Interviewer: The target is a DNA-binding helix-turn-helix protein from Eubacteriales, with this sequence: MESKDILALNLLRFRNDNNLSQEELAWKSGLSVKGYAQIERAEVQSSLKTLDKLSRGTGLSVLALLTHPSI

The binder is a nanobody, which starts as: QVQLVESGGGLVQPGGSLRLSCAASGFTISSYRMTWVRQAPGKGPEWIATIITAGYEDYDDSTKGRFTISRDNAKNTLYLQMTSLKPEDTALYYCAKDSGDSLPELLSNKAYRGPGTQVTVSS

Folding the sequences together gives this model.
Amino acid sequence: MESKDILALNLLRFRNDNNLSQEELAWKSGLSVKGYAQIERAEVQSSLKTLDKLSRGTGLSVLALLTHPSI
Amino acid sequence: QVQLVESGGGLVQPGGSLRLSCAASGFTISSYRMTWVRQAPGKGPEWIATIITAGYEDYDDSTKGRFTISRDNAKNTLYLQMTSLKPEDTALYYCAKDSGDSLPELLSNKAYRGPGTQVTVSS
């Protein structure tokens, strides 16, 4: 499992736990809806800048975003 | 003509097991994130588990270790194996094709979900 897959799973979990759409979380993170959706589908490698944006949008640390959400 | 049909629900005693099935037609389930959601009377929708296109799984904490999501791509069918069932697991269980909408929007649109299958856990 690559880091982009772990990130995608954590973002999906966060959205579901908070009843958010991709559009809403993209807004909270300062990302375009298209760019956010690509990240959540694990189609792109995210930059450190993008991880910082996602961290702000979710309130989760970058470490939490990159830590496997379940065992 | 996307269709999802859940089955396998029923009445079961606490501690019992059930396997839910979700037959999909009109699309290929391995090309989409597929999700199980449940809704108990008077409560909002609860996310249970998701399997992403790459095949990795994620679970809500309340069902982790008791429920397993899987898919059979040859049969175009999604499964939820439930064990150690509790009365609080009583709900209508939906299979859903993830389109990026919130859970309430996902359940409000039949294009994304089936009609649901009832699971009742009672002595």

Which part of the target are we looking at?

Designer: A mostly helical surface, including D5, L9, L12, R13, R15, N16, Q22 and E40, with loop residues such as M1, N19, L20, S21 and P69. Numbering is sequential along each chain, with no antibody scheme. Every structure and binding outcome here is computed, and none is measured. Each mutant is compared with the reference, the best design so far. Initially that is the starting nanobody, which the model cannot place on the target with confidence.

Interviewer: What does Y56→R do in the binder's CDR2?

Designer: It ranks worse. An aromatic ring gives way to a long, positively charged side chain, but neither version has a reliable pose, so contacts cannot explain the loss.

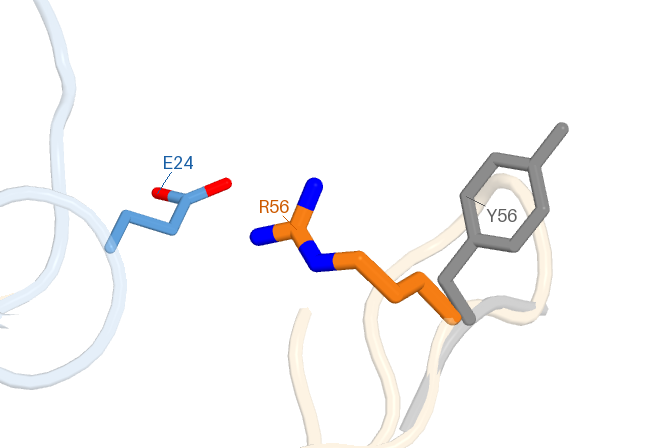
Y56→R, with the old binder laid onto the new pose, showing the old side chain in gray, the new one in orange and target E24 in blue. Throughout, dashed lines are the polar contacts of just the one model drawn; some don't hold up in repeat predictions, and the text doesn't count them.

Interviewer: And L103→H, in CDR3?

Designer: That is a predicted loss too. Histidine is more polar than leucine, but with the binder's placement uncertain before and after, I cannot say what either meets.

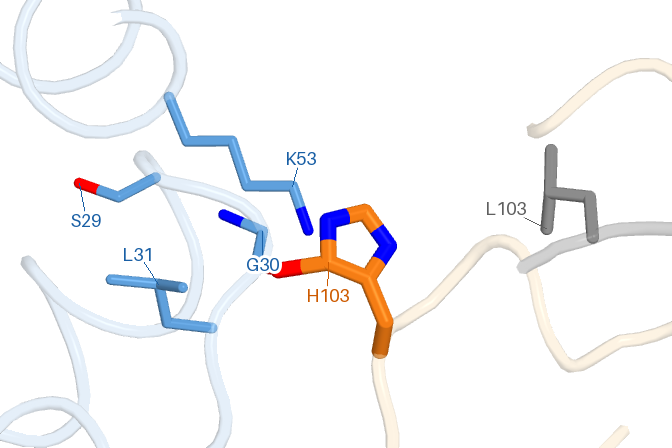
L103→H with target S29, G30, L31 and K53, the old binder laid onto the new pose.

Interviewer: What about its neighbour, S102→T?

Designer: This mutant is less likely to bind, by the model. Threonine keeps the hydroxyl and adds a methyl group. Again there is no trustworthy pose to interpret, and the start remains the reference.

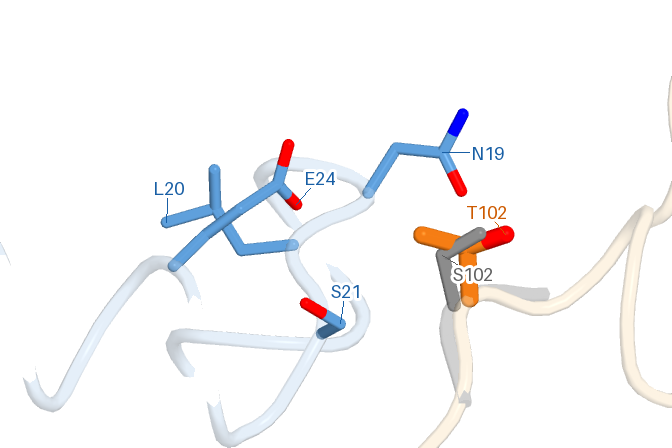
S102→T with target N19, L20, S21 and E24.

Interviewer: How does I52→V fare in CDR2?

Designer: It ranks better and becomes the reference. The binder now has a credible pose, in which V52 just grazes the target's L9 and L12. Valine is one carbon smaller than isoleucine, so it may let the loop settle against these leucines, though there is no dependable earlier pose for comparison.

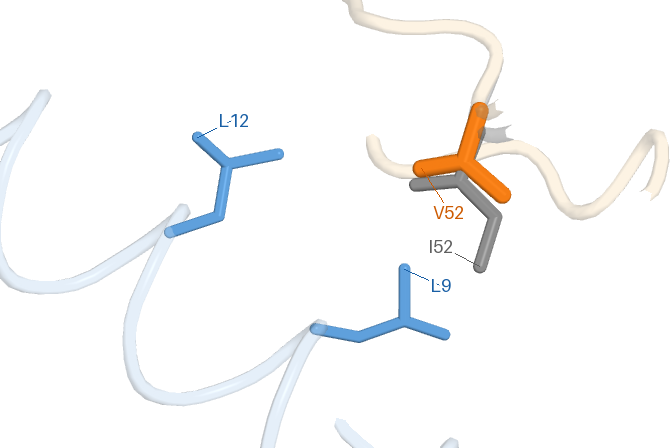
I52→V with target L9 and L12.

Interviewer: On that reference, what happens with Y56→V?

Designer: A large predicted loss. In the reference, Y56 lies against the target's M1, D5 and L9, and with valine the model no longer places the binder confidently. A short, branched side chain probably cannot span that patch.

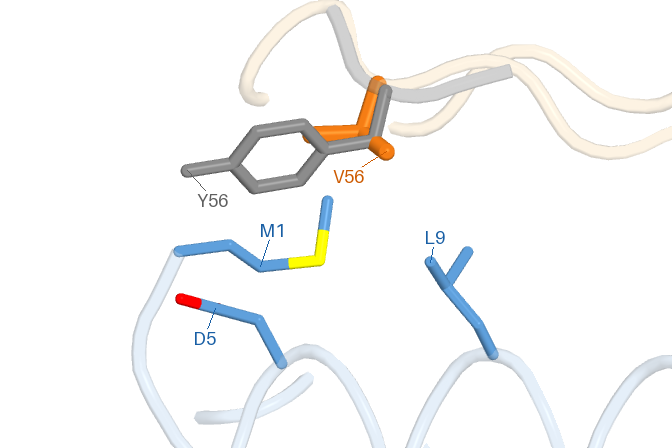
Y56→V with target M1, D5 and L9.

Interviewer: And Y56→L?

Designer: It is predicted to weaken binding. The pose again becomes uncertain. Leucine is longer than valine and still nonpolar, which suggests that hydrophobicity alone does not replace the flat ring on the target's M1, D5 and L9.

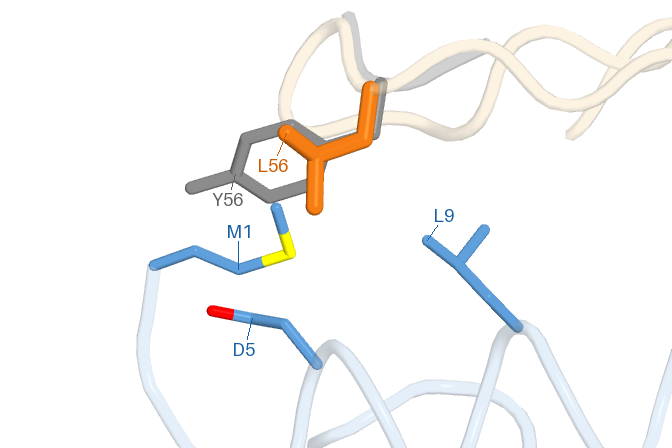
Y56→L with target M1, D5 and L9.

Interviewer: Back in CDR3, what comes of D101→H?

Designer: A predicted gain, and the edit is carried forward. Either residue hydrogen bonds to the target's R15 through its backbone, so the differences appear elsewhere: binder D98 gains a salt bridge with R15, and binder K64 comes to rest against target I71. Removing a nearby negative charge may help D98 pair with the arginine.

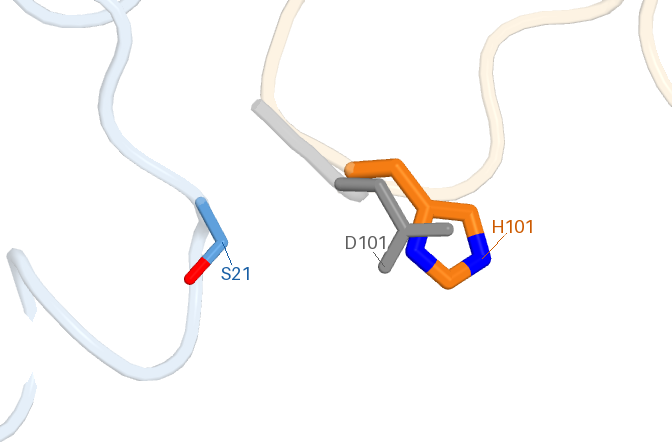
D101→H with target S21.

Interviewer: Suppose Y56→R and S102→P are made together?

Designer: The pair ranks far worse. The reference has Y56 against target M1, D5 and L9, and S102 against target L20 and S21, while the mutant has no reliable placement. Arginine removes the ring, and proline restricts the CDR3 backbone. Y56→R was unfavorable alone on the starting design, but I cannot divide this loss between the edits.

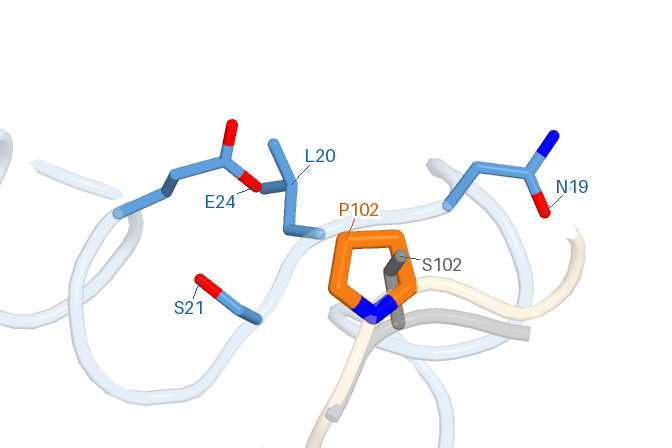
S102→P with target N19, L20, S21 and E24, the mutant laid onto the earlier design's pose.

Interviewer: What does R33→K do in CDR1?

Designer: It is predicted to be very damaging. Binder R33 forms a salt bridge with target E40, while sitting close to the like-charged target R15. With lysine, confidence in the pose is gone. Positive charge alone is apparently not what this position needs.

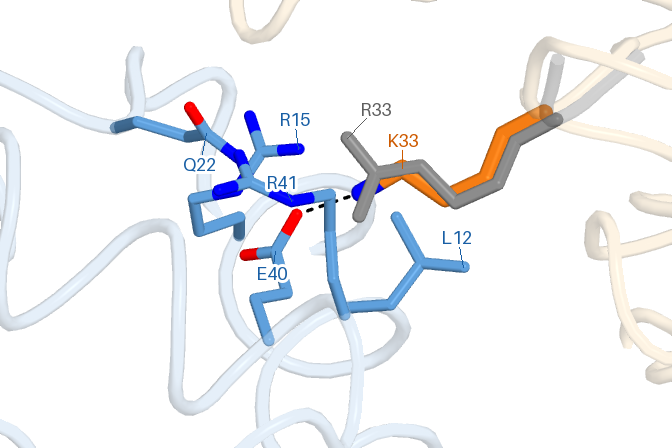
R33→K with target L12, R15, Q22, E40 and R41.

Interviewer: How about P104→S, in CDR3?

Designer: It is predicted to strengthen binding, and joins the reference. Proline simply rests on the target's N19, whereas serine hydrogen bonds to it through both backbone and side chain. Binder S102 now also touches N19, and L103 gains a backbone hydrogen bond to it, although K64 loses its bond to the backbone of target S70. Serine supplies a backbone NH and a hydroxyl that proline lacks, and both plausibly suit the asparagine's amide.

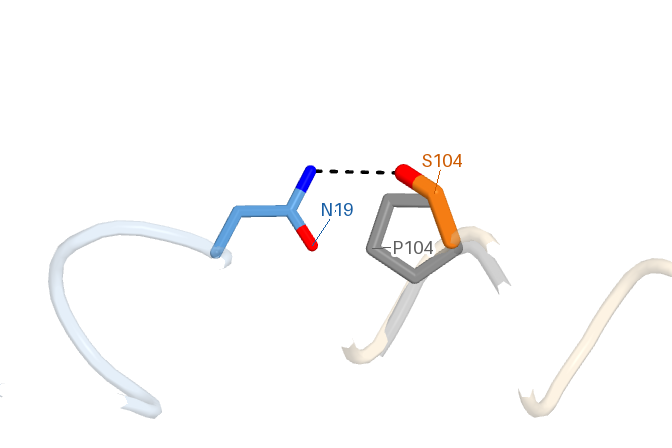
P104→S with target N19.

Interviewer: What if G100→S is combined with H101→S?

Designer: That mutant ranks worse. These CDR3 positions keep their backbone hydrogen bonds to target Q22 and R15, and S100 adds contact with Q22. However, binder Y56 and D58 come off target L9, and the salt bridge from D98 to R15 disappears. The binder may shift a little, and either edit could be responsible.

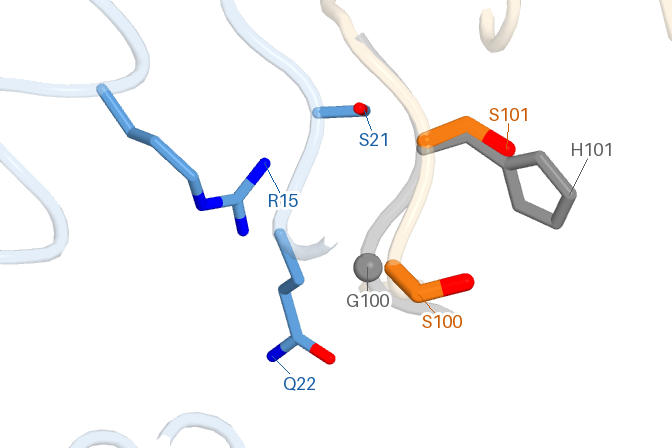
G100→S and H101→S with target R15, S21 and Q22.

Interviewer: And G100→Y alone?

Designer: The predicted loss is large. Tyrosine keeps the backbone-to-backbone bond with target Q22 and leans on that residue, and binder S99 gains a backbone bond to target R15. But R15 loses its salt bridge with D98 and its bond to the H101 backbone, and binder D58 leaves target L9. The bulky ring seems to rearrange the loop around R15.

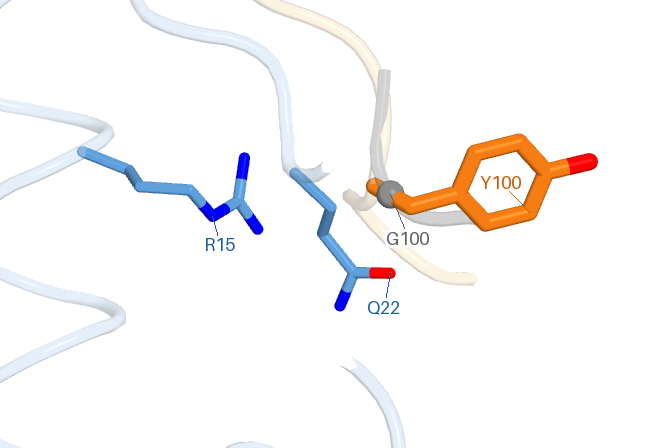
G100→Y with target R15 and Q22.

Interviewer: Where does G100→N rank?

Designer: Worse than the reference. Asparagine also keeps the backbone bond and adds contact with target Q22, and binder S99 again bonds to R15. The binder loses the D98 salt bridge, Y56's contact with target L9 and S102's with target S21. Every mutant replacing G100 loses that bridge, so glycine's small size or flexibility probably supports the loop's shape.

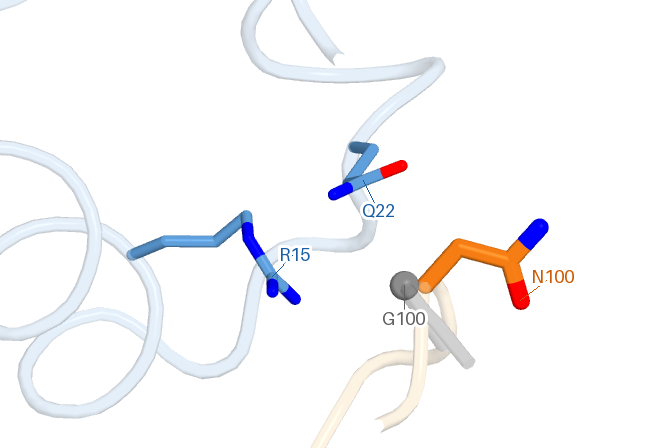
G100→N with target R15 and Q22.

Interviewer: What is the prediction for L103→K?

Designer: Weaker binding, by the model. Leucine sits against target N16. Lysine instead hydrogen bonds to the N16 backbone, and touches target N19 while keeping the backbone bond to it. Binder K64 also moves away from the like-charged target R13. Those changes look helpful, but D98 loses its bridge to R15 and S102 its contact with S21, which may outweigh them.

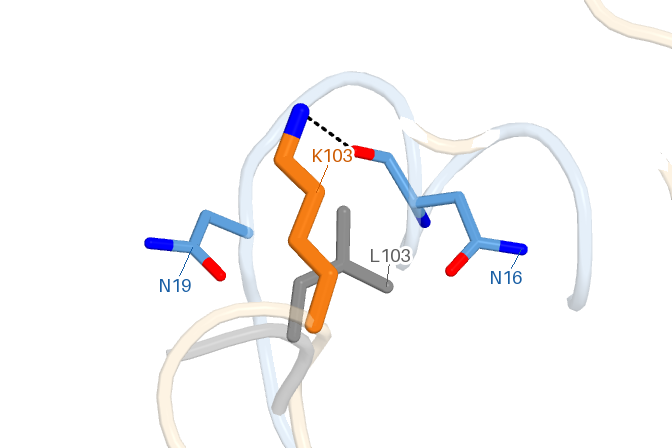
L103→K with target N16 and N19.

Interviewer: Further along CDR3, what about E105→D?

Designer: It is predicted to be tolerated, ranking about the same, so the reference keeps E105. Glutamate only brushes target S21, and the shorter aspartate makes no consistent contact. Little seems to depend on that touch.

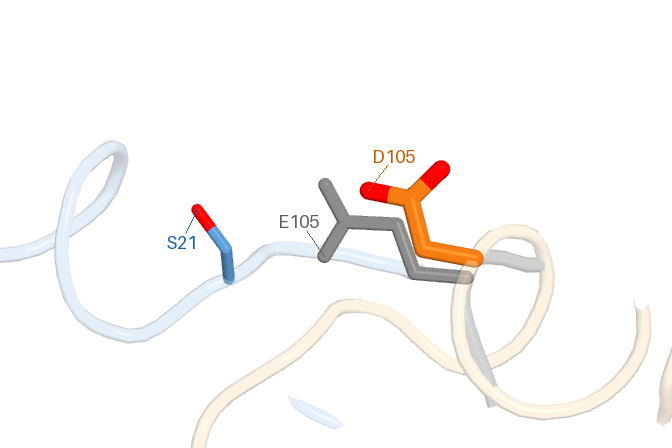
E105→D with target S21.

Interviewer: How does Y56→K compare?

Designer: It is far less likely to bind, by the model. Tyrosine's contacts with target M1, D5 and L9 give way to an uncertain pose. Lysine could in principle pair with D5, but a flexible charged chain appears to be a poor substitute for a broad ring.

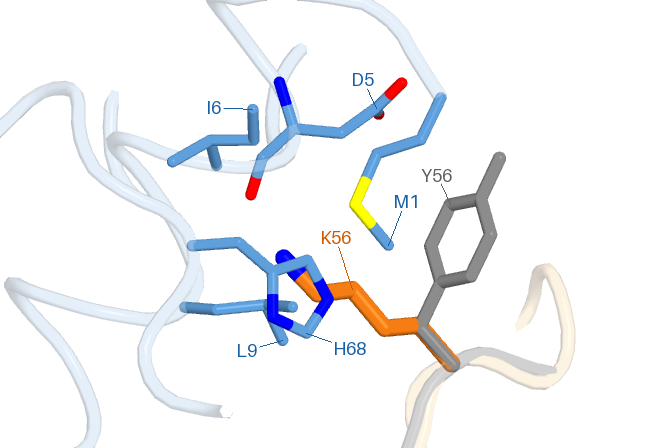
Y56→K with target M1, D5, I6, L9 and H68, the mutant laid onto the earlier design's pose.

Interviewer: What happens with R33→I in CDR1 plus E57→T in CDR2?

Designer: Together they are predicted to be advantageous, and both are kept. Position 33 gives up the salt bridge with target E40, but no longer holds a positive charge beside target R15, and isoleucine nestles against target L12. Binder E57 has no stable contact, while T57 lightly touches target L9. Binder D58 shifts from target L9 to P69, T50 leaves target L12, and S102 leaves target S21. Trading mixed electrostatics for a nonpolar contact may help, but neither edit is seen alone, so the credit belongs to the pair.

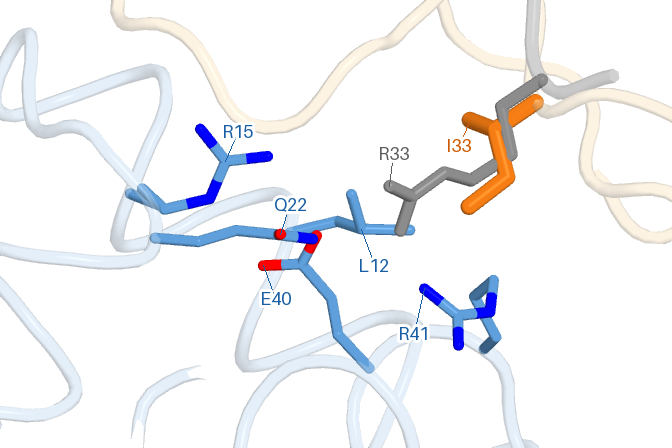
R33→I with target L12, R15, Q22, E40 and R41.

Interviewer: And D58→L, in CDR2?

Designer: It ranks worse. Aspartate forms a salt bridge with target R13 and touches P69. Leucine lies against target L9, R13 and P69, and binder V52 closes in on L9, but the bridge is gone and binder L103 loses target N16. The added packing apparently does not repay those losses.

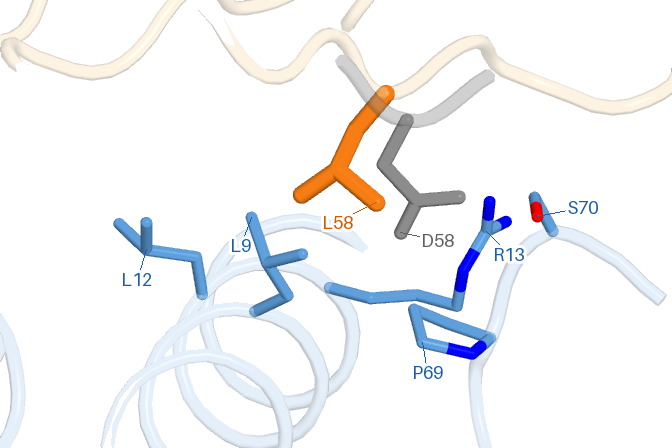
D58→L with target L9, L12, R13, P69 and S70.

Interviewer: What does Y56→W give?

Designer: Essentially no predicted change, so tyrosine stays. Tryptophan covers the same target residues, M1, D5 and L9. Since valine, leucine, lysine and arginine all rank below tyrosine, an aromatic face looks like the feature that matters.

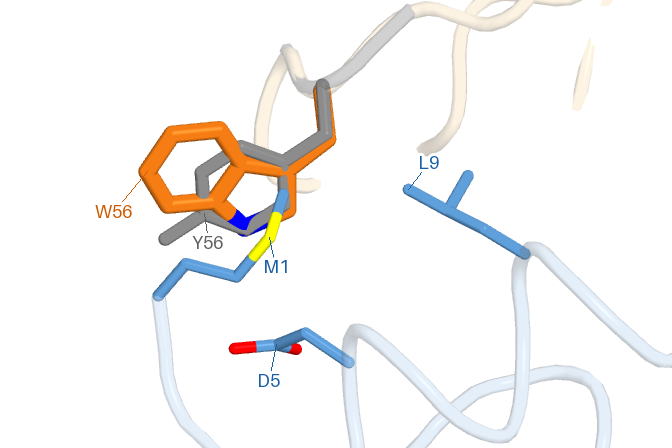
Y56→W with target M1, D5 and L9.

Interviewer: Which design ranks best overall?

Designer: The one carrying R33→I, I52→V, E57→T, D101→H and P104→S. It ranks far better than the start, and its interface is predicted with confidence. Its sequence is: QVQLVESGGGLVQPGGSLRLSCAASGFTISSYIMTWVRQAPGKGPEWIATIVTAGYTDYDDSTKGRFTISRDNAKNTLYLQMTSLKPEDTALYYCAKDSGHSLSELLSNKAYRGPGTQVTVSS

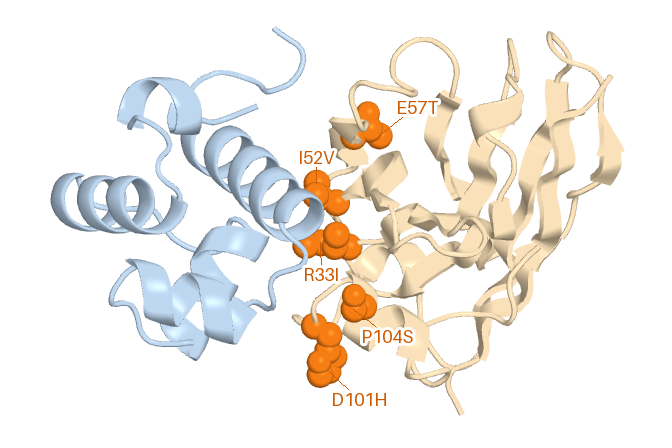
The whole final complex, with the target in pale blue, the binder in pale orange and the side chains that differ from the start as orange spheres.

Interviewer: So what does this target want from a binder?

Designer: Over the target's M1, D5 and L9, the predictions favor an aromatic residue at binder position 56, tyrosine or tryptophan. Near target L12 they favor modest nonpolar side chains: valine at 52, and isoleucine at 33 when accompanied by T57. Binder W47, in the framework, lies against target R13 and N16, though no mutant tests it.

The target's arginines take acidic partners, with binder D58 and D61 pairing with R13, and D98 with R15. CDR3 works largely through its backbone, bonding to target R15, N19 and Q22. There the predictions favor glycine at 100, histidine at 101, serine at 102, leucine at 103 against target N16, and serine at 104 to hydrogen bond with N19.

They disfavor aliphatic or positively charged residues at 56, lysine at 33 or 103, leucine in place of the acid at 58, and added bulk at 100. Several mutants that add local contacts but lose a salt bridge to target R13 or R15 rank worse, so an edit is best judged by what happens across the whole interface.